Student: The target is a CHAP domain-containing protein from Bifidobacterium: MTVRARTVRFDDGAASRGDPRDALTGGTGWESSDSDIDVGALTGLHASNPTIRALINGRDLNQTPAGWNPDHETGDRGDAYPYGQCTWWAYKRRAELGLPTGSNLGNGGMWADTAAAMGYWVDSTPRPGDAAVFAPGQYGADGWAGHVAVVEKVNDDHSILISEANVNGQVGPFQRTLPADQAKGLRYVHY

The starting minibinder is: MFFDYRDLADAKDPEERRRLLQELFEMLLDDGYSPKTAAAMVAVAARYIRRYRRRARGGRRWQ

This is the structural model for those sequences.
Amino acid sequence: MTVRARTVRFDDGAASRGDPRDALTGGTGWESSDSDIDVGALTGLHASNPTIRALINGRDLNQTPAGWNPDHETGDRGDAYPYGQCTWWAYKRRAELGLPTGSNLGNGGMWADTAAAMGYWVDSTPRPGDAAVFAPGQYGADGWAGHVAVVEKVNDDHSILISEANVNGQVGPFQRTLPADQAKGLRYVHY
Amino acid sequence: MFFDYRDLADAKDPEERRRLLQELFEMLLDDGYSPKTAAAMVAVAARYIRRYRRRARGGRRWQ
């Protein structure tokens, strides 16, 4: 395995979490796609997940918002987010799960509002595969860009396991558990 | 297609911001978004800039 000597810059003009100090700390995520870290093997969340499959197949409509159109325009044209940004990871991870994600949702902190405007199902209840959106400054997220992560697991106590990139200038991906009170304060982009 | 929202935050006055929002709209149309969806996305961007622009530049440009 050849290691690529590429330093990730989280503030390359990307709409993502950014702090110039963090860009100076090279990381372990030189090209996470080339390293083939299988986050699903670590978290247990795969495209075969029954909840994700049922939603994609349109069979779980009783849990969706009233009037939600499952055929809404997704805007998914591939991963246009800069490598190593939180938005890049959130797109990449959702694509691995078979969930469409708009390619122009903006800063991580914009994803909930932009996705809702496009017709995505957005609410405050975490579900496996959701993009978990931190508003600017929320829970330590960047004061301008906010942050976005992917929900890997919802625990029985309502805490959530998330995966994310661009933490302290390092690509990751990383995992952490958010306590239930923080999880309740986020917005989630599902489908 | 990638649009750099920092350019919107760096707009020196409301007229430059309006011009950049028009550019975003046109880029979204060229990228294949419907006019309704593109307009909605631009409206989100405009509200985001109004609310958070000071955090991007650290100044009070808009009072």

Where do they meet?

Tutor: On target loops bearing Glu73, Asn104, Pro136 and Trp144, and a helical stretch including Met110 to Met118. All structures and outcomes here are computational estimates, not measurements.

Student: Would Met1→Gln + Arg6→Gln be preferred over the starting design?

Tutor: Yes, it is predicted to bind better and becomes the working design. Position 6 trades a salt bridge with target Asp11 for a hydrogen bond to target Trp144. That may be the gain, since position 1 only grazes the target, but neither change is tested alone.

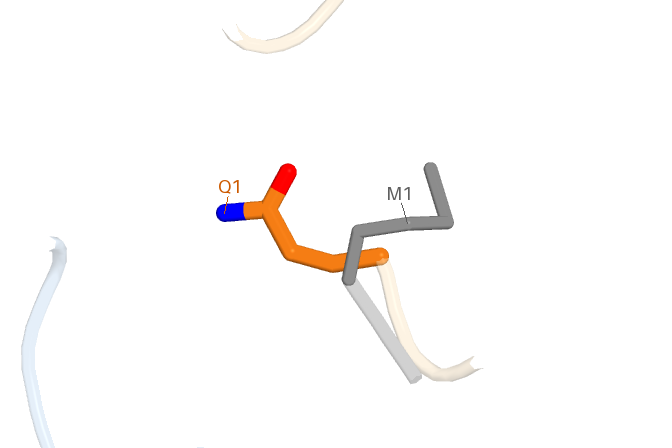
Met1→Gln, with no target residue near enough to draw; close-ups show old side chains gray, new ones orange and target residues blue. The close-ups each come from a single predicted structure, whose polar contacts are dashed; the text counts only contacts that most of the models share.

Student: How should Met41→His + Tyr48→Ile rank against the working design?

Tutor: Far below it in predicted binding. In the binder's third helix, Ile48 loses tyrosine's packing on target Pro136 and Trp144 and its hydrogen bonds to the target backbone. The more polar His41 leaves target Asn104 and Met118, and the pose shifts.

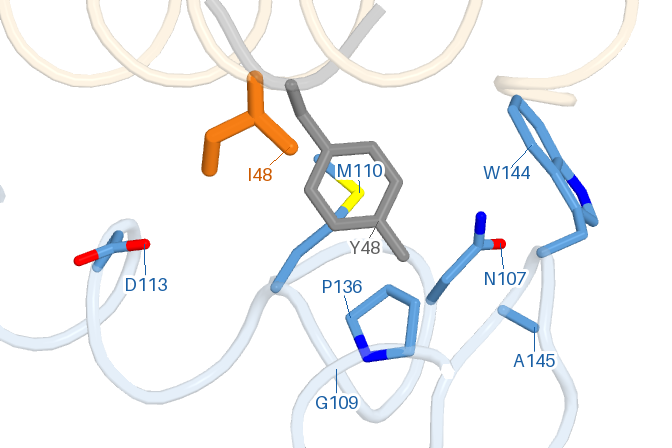
Tyr48→Ile near target Met110, Pro136 and Trp144.

Student: Would skipping Tyr48→Val + Arg57→Asn mean missing a better binder?

Tutor: No, predicted binding declines. Val48 rests only on target Asp113, and the binder shifts. Position 57 has no lasting contact either way, so losing tyrosine's reach and hydroxyl is the likelier cause.

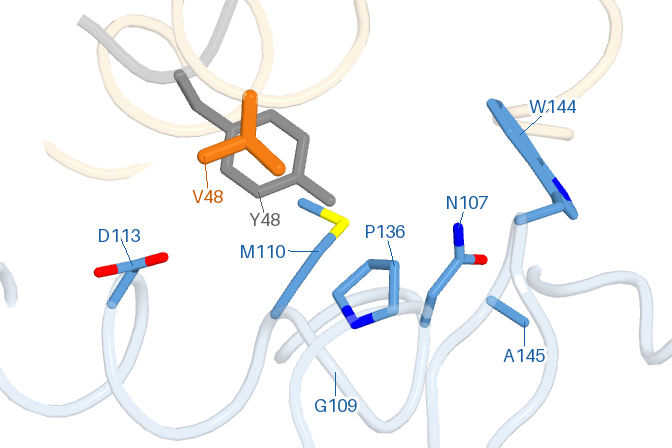
Tyr48→Val near target Met110, Asp113 and Trp144.

Student: Were the binder to carry Tyr33→Phe + Val44→Ile, how would it fare?

Tutor: Likely on par, so the working design stays. Phe33 loses the hydrogen bonds to target Gly75 and Asn104 but still lies against Gly75 and Met118, suggesting the ring matters more than the hydroxyl. Ile44 keeps valine's target partners, Asp113 and Thr114, though the pose moves.

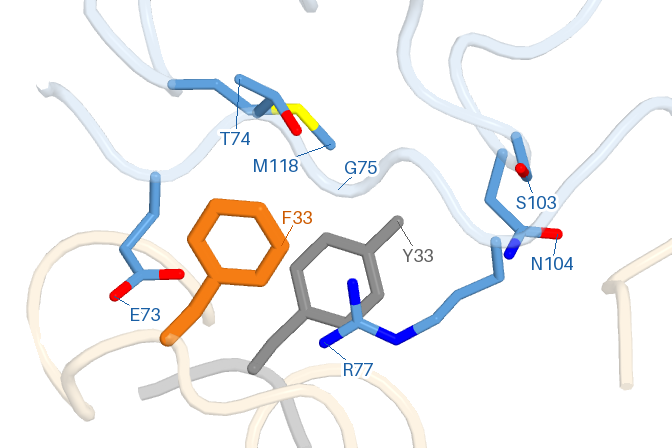
Tyr33→Phe near target Gly75, Asn104 and Met118.

Student: Would Phe2→His + Tyr5→Pro be preferred?

Tutor: Yes, it is predicted to bind better, and both changes carry forward. His2 keeps the contact with target Pro82. Pro5, in the first helix, adds target Asn107 and Trp144 to Gly106 and Met110, while binder Phe3 settles on target Asn104 and Gly106. The compact, rigid proline may seat this end more closely.

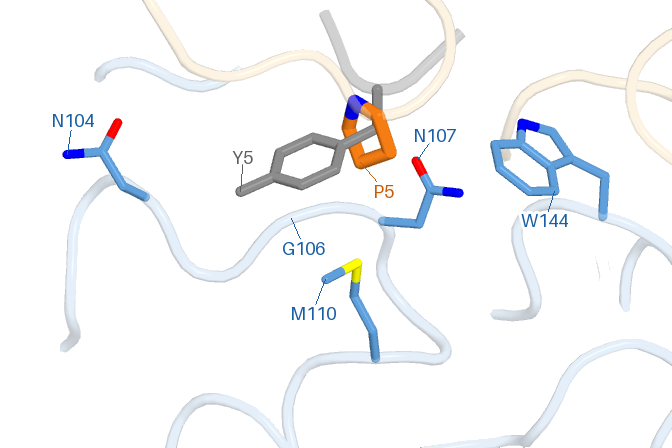
Tyr5→Pro near target Gly106, Asn107, Met110 and Trp144.

Student: Where does Phe3→Gln + Leu28→Gly rank?

Tutor: Far below the working design, with no reliable pose predicted. Both original side chains lean on target Asn104, and the changes remove that hydrophobic cover. Glycine may also loosen the second helix.

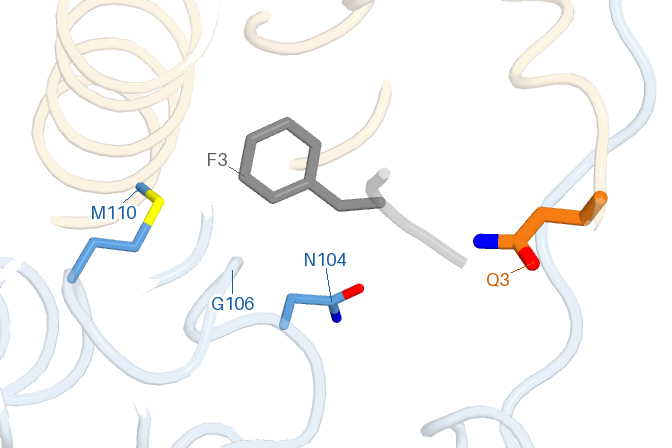
Phe3→Gln laid onto the earlier pose, near target Asn104, Gly106 and Met110.

Student: Would I miss a better binder by omitting Ala9→Val + Ile49→Ala?

Tutor: No, modelled binding falls. Val9 still meets target Trp144, but the shorter Ala49 hardly reaches it. Binder Phe3 and Pro5 also lose target Gly106, perhaps displaced by valine's bulk.

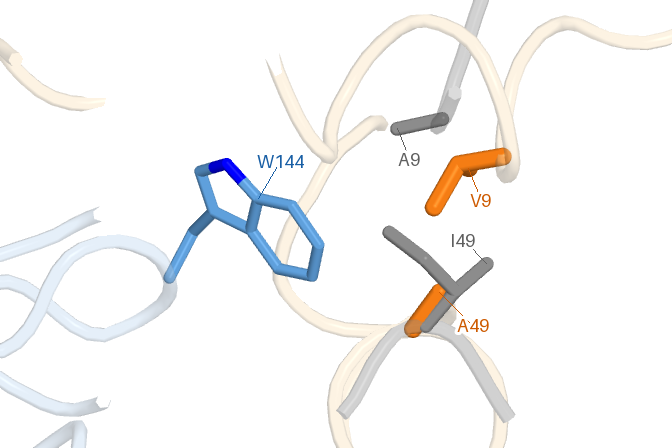
Ala9→Val + Ile49→Ala beside target Trp144.

Student: How would the binder fare with Val44→Ile + Arg53→Leu?

Tutor: Likely far worse. Ile44 retains target Asp113 and Thr114, Leu53 loses arginine's faint touch on target Trp144, and the pose shifts. Ile44 appeared in a neutral pair earlier, which casts suspicion on Leu53, though that was a different background.

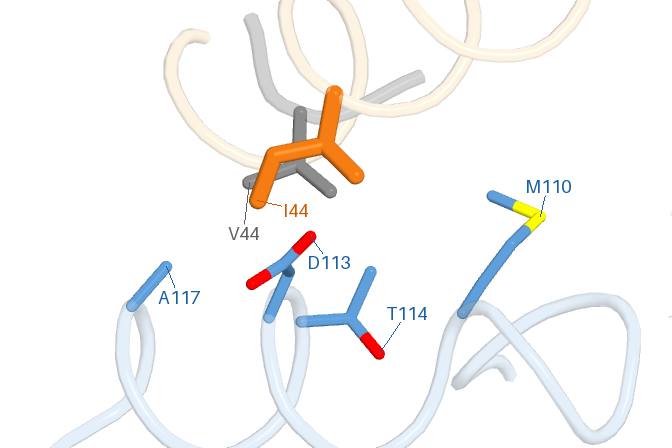
Val44→Ile near target Asp113 and Thr114.

Student: Would Asp7→Arg + Ala45→Val be preferred?

Tutor: No, the working design is predicted to bind far better. Position 7 makes no stable target contact. Val45 presses on target Met110, which alanine only brushes, while binder Phe3 and Leu28 lose target Asn104. Crowding is plausible, but the charge reversal could also matter.

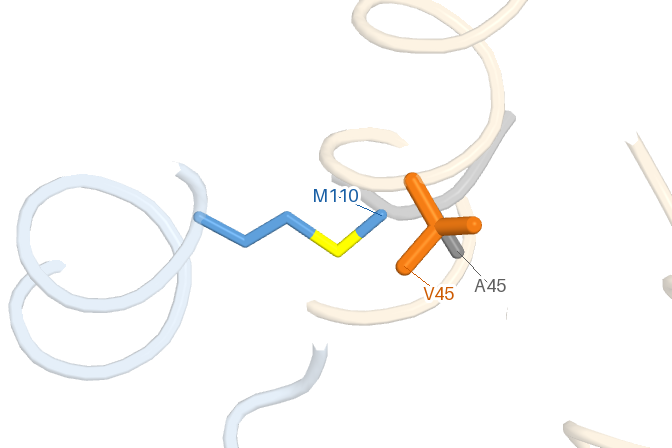
Ala45→Val beside target Met110.

Student: How should Val44→Leu + Arg60→Lys rank?

Tutor: Far lower, and the prediction yields no trustworthy pose. Arg60 only skims target Asp142, and lysine keeps its charge. I suspect leucine's shape fits poorly where valine meets target Asp113 and Thr114.

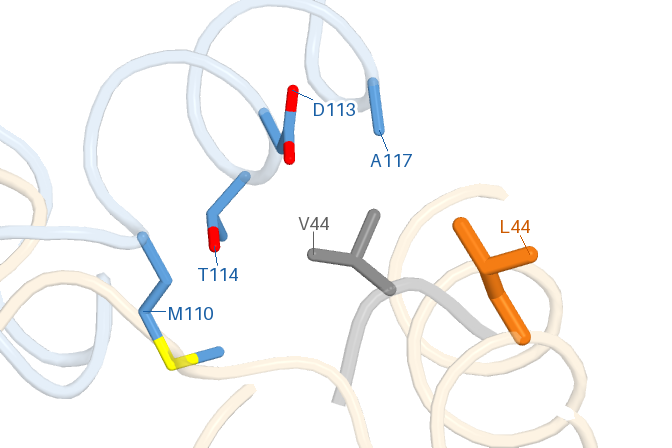
Val44→Leu laid onto the earlier pose, near target Asp113 and Thr114.

Student: Would leaving out Ala9→Val + Thr37→Leu cost me a better binder?

Tutor: No, predicted binding drops sharply. Leu37 still touches target Glu73 and Met118 but cannot make threonine's hydrogen bond to Glu73. Val9 stays on target Trp144, and again binder Phe3 and Pro5 lose target Gly106.

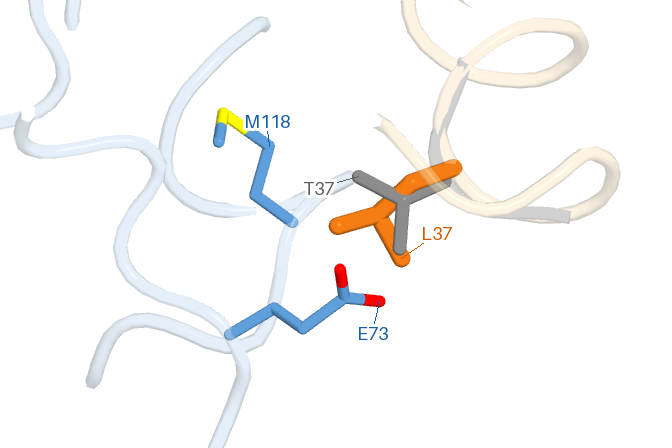
Thr37→Leu beside target Glu73 and Met118.

Student: What if the binder carries Ala56→Ser + Arg61→Phe?

Tutor: It likely fares far worse. Ser56 nearly loses alanine's contact with target Trp144. Phe61, in the previously unengaged tail position, reaches target Met110 and Trp144, but the pose shifts and binder Phe3 and Pro5 lose contacts. The tail may be competing for their patch.

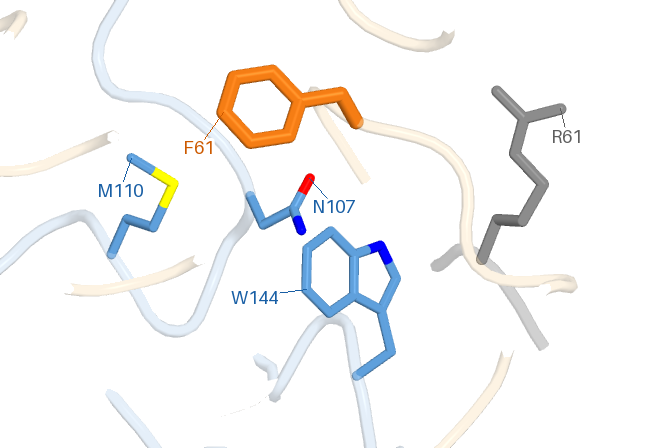
Arg61→Phe near target Asn107, Met110 and Trp144, with the old binder laid onto the new pose.

Student: Would Gln1→Trp + Gly32→Trp be preferred?

Tutor: No, neither is predicted to bind better, so the working design stands. Trp1 gains packing on target Asn104, and Trp32 makes a backbone hydrogen bond to target Arg77. These flexible-looking positions seem to accept bulk without net benefit.

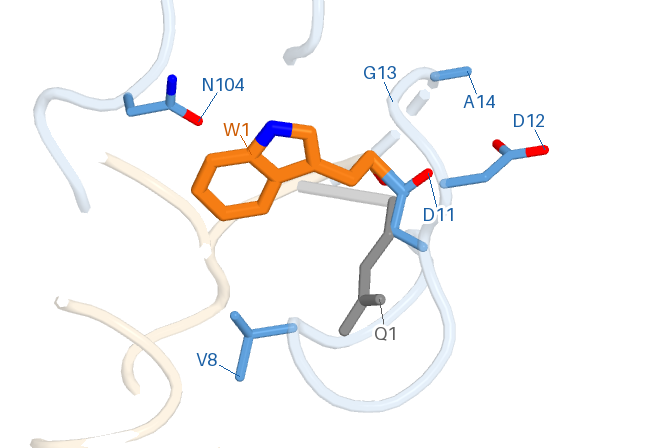
Gln1→Trp near target Asp11 and Asn104, with the old binder laid onto the new pose.

Student: Where would Tyr33→Ala + Met41→Phe rank?

Tutor: Far below, with no dependable pose predicted. Alanine removes the ring that lies on target Gly75 and Met118. Rigid phenylalanine may not fit where flexible methionine meets target Asn104, Thr114 and Met118. Either could be responsible.

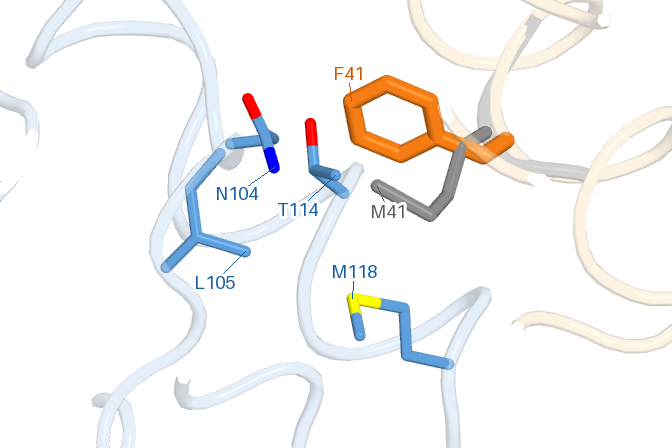
Met41→Phe laid onto the earlier pose, near target Asn104, Thr114 and Met118.

Student: Would passing over Tyr52→Leu + Arg55→Leu mean missing a better binder?

Tutor: No, computed binding declines steeply. Leu52 keeps target Pro136 and Trp144, but Leu55 loses arginine's packing on Trp144 and its hydrogen bond to the backbone of target Gly143. The pose shifts, suggesting this loop benefits from a long hydrogen-bond donor.

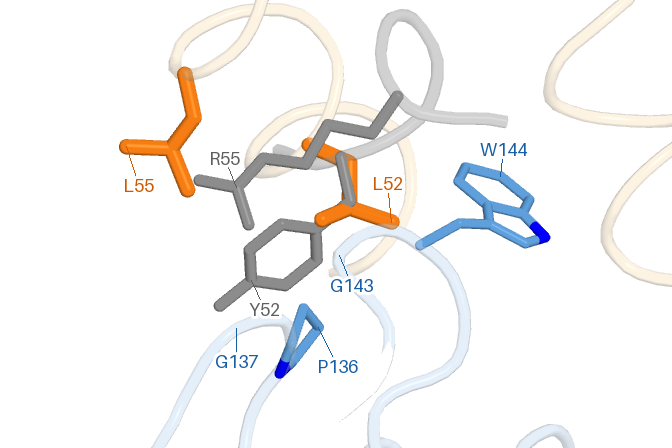
Tyr52→Leu + Arg55→Leu near target Pro136, Gly143 and Trp144.

Student: And how would Ser34→Val + Ile49→Asp fare?

Tutor: Likely far worse. Val34 loses serine's hydrogen bonds to target Glu73. Asp49 gives up most of isoleucine's contact with target Trp144, and a carboxylate is a poor partner for that ring's face.

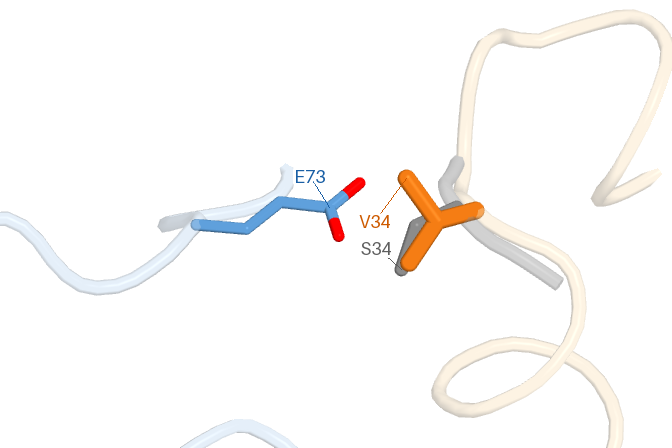
Ser34→Val beside target Glu73.

Student: Which design is best overall?

Tutor: The one from the fifth step, carrying Met1→Gln + Phe2→His + Tyr5→Pro + Arg6→Gln. It is predicted to bind far better than the start, with a confidently modelled interface: QHFDPQDLADAKDPEERRRLLQELFEMLLDDGYSPKTAAAMVAVAARYIRRYRRRARGGRRWQ

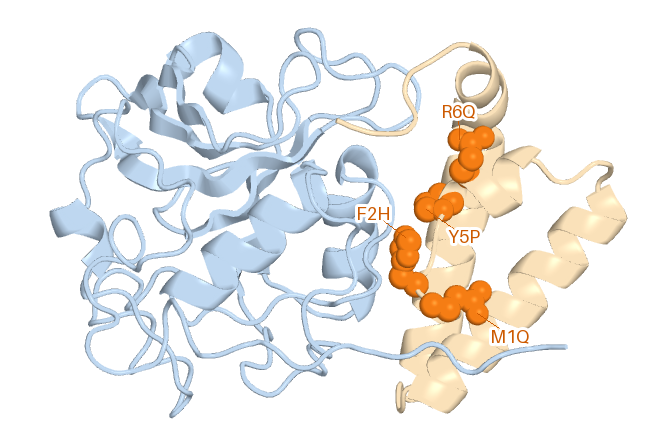
The final complex, target pale blue and binder pale orange, with side chains that differ from the start as orange spheres.

Student: So what does this target want from a binder?

Tutor: The changes come in pairs, so single-position preferences are inferences. The predictions favor surrounding target Trp144 with the binder's compact Pro5, Ala9 and Ala56, hydrophobic Ile49, aromatic Tyr48 and Tyr52, and hydrogen-bonding Gln6 and Arg55.

At target Glu73 they favor small hydroxyl side chains, binder Ser34 and Thr37. Around target Asn104, Thr114 and Met118, they favor hydrophobic packing from binder Phe3, Leu28, Met41 and Val44, with an aromatic ring at 33.

They disfavor shrinking binder position 48, putting an acid at 49, replacing those hydrogen-bond donors with hydrocarbon, and adding bulk at 9, 44 or 45. Extra contacts from the tail appear unhelpful when they displace the binder's N-terminal end.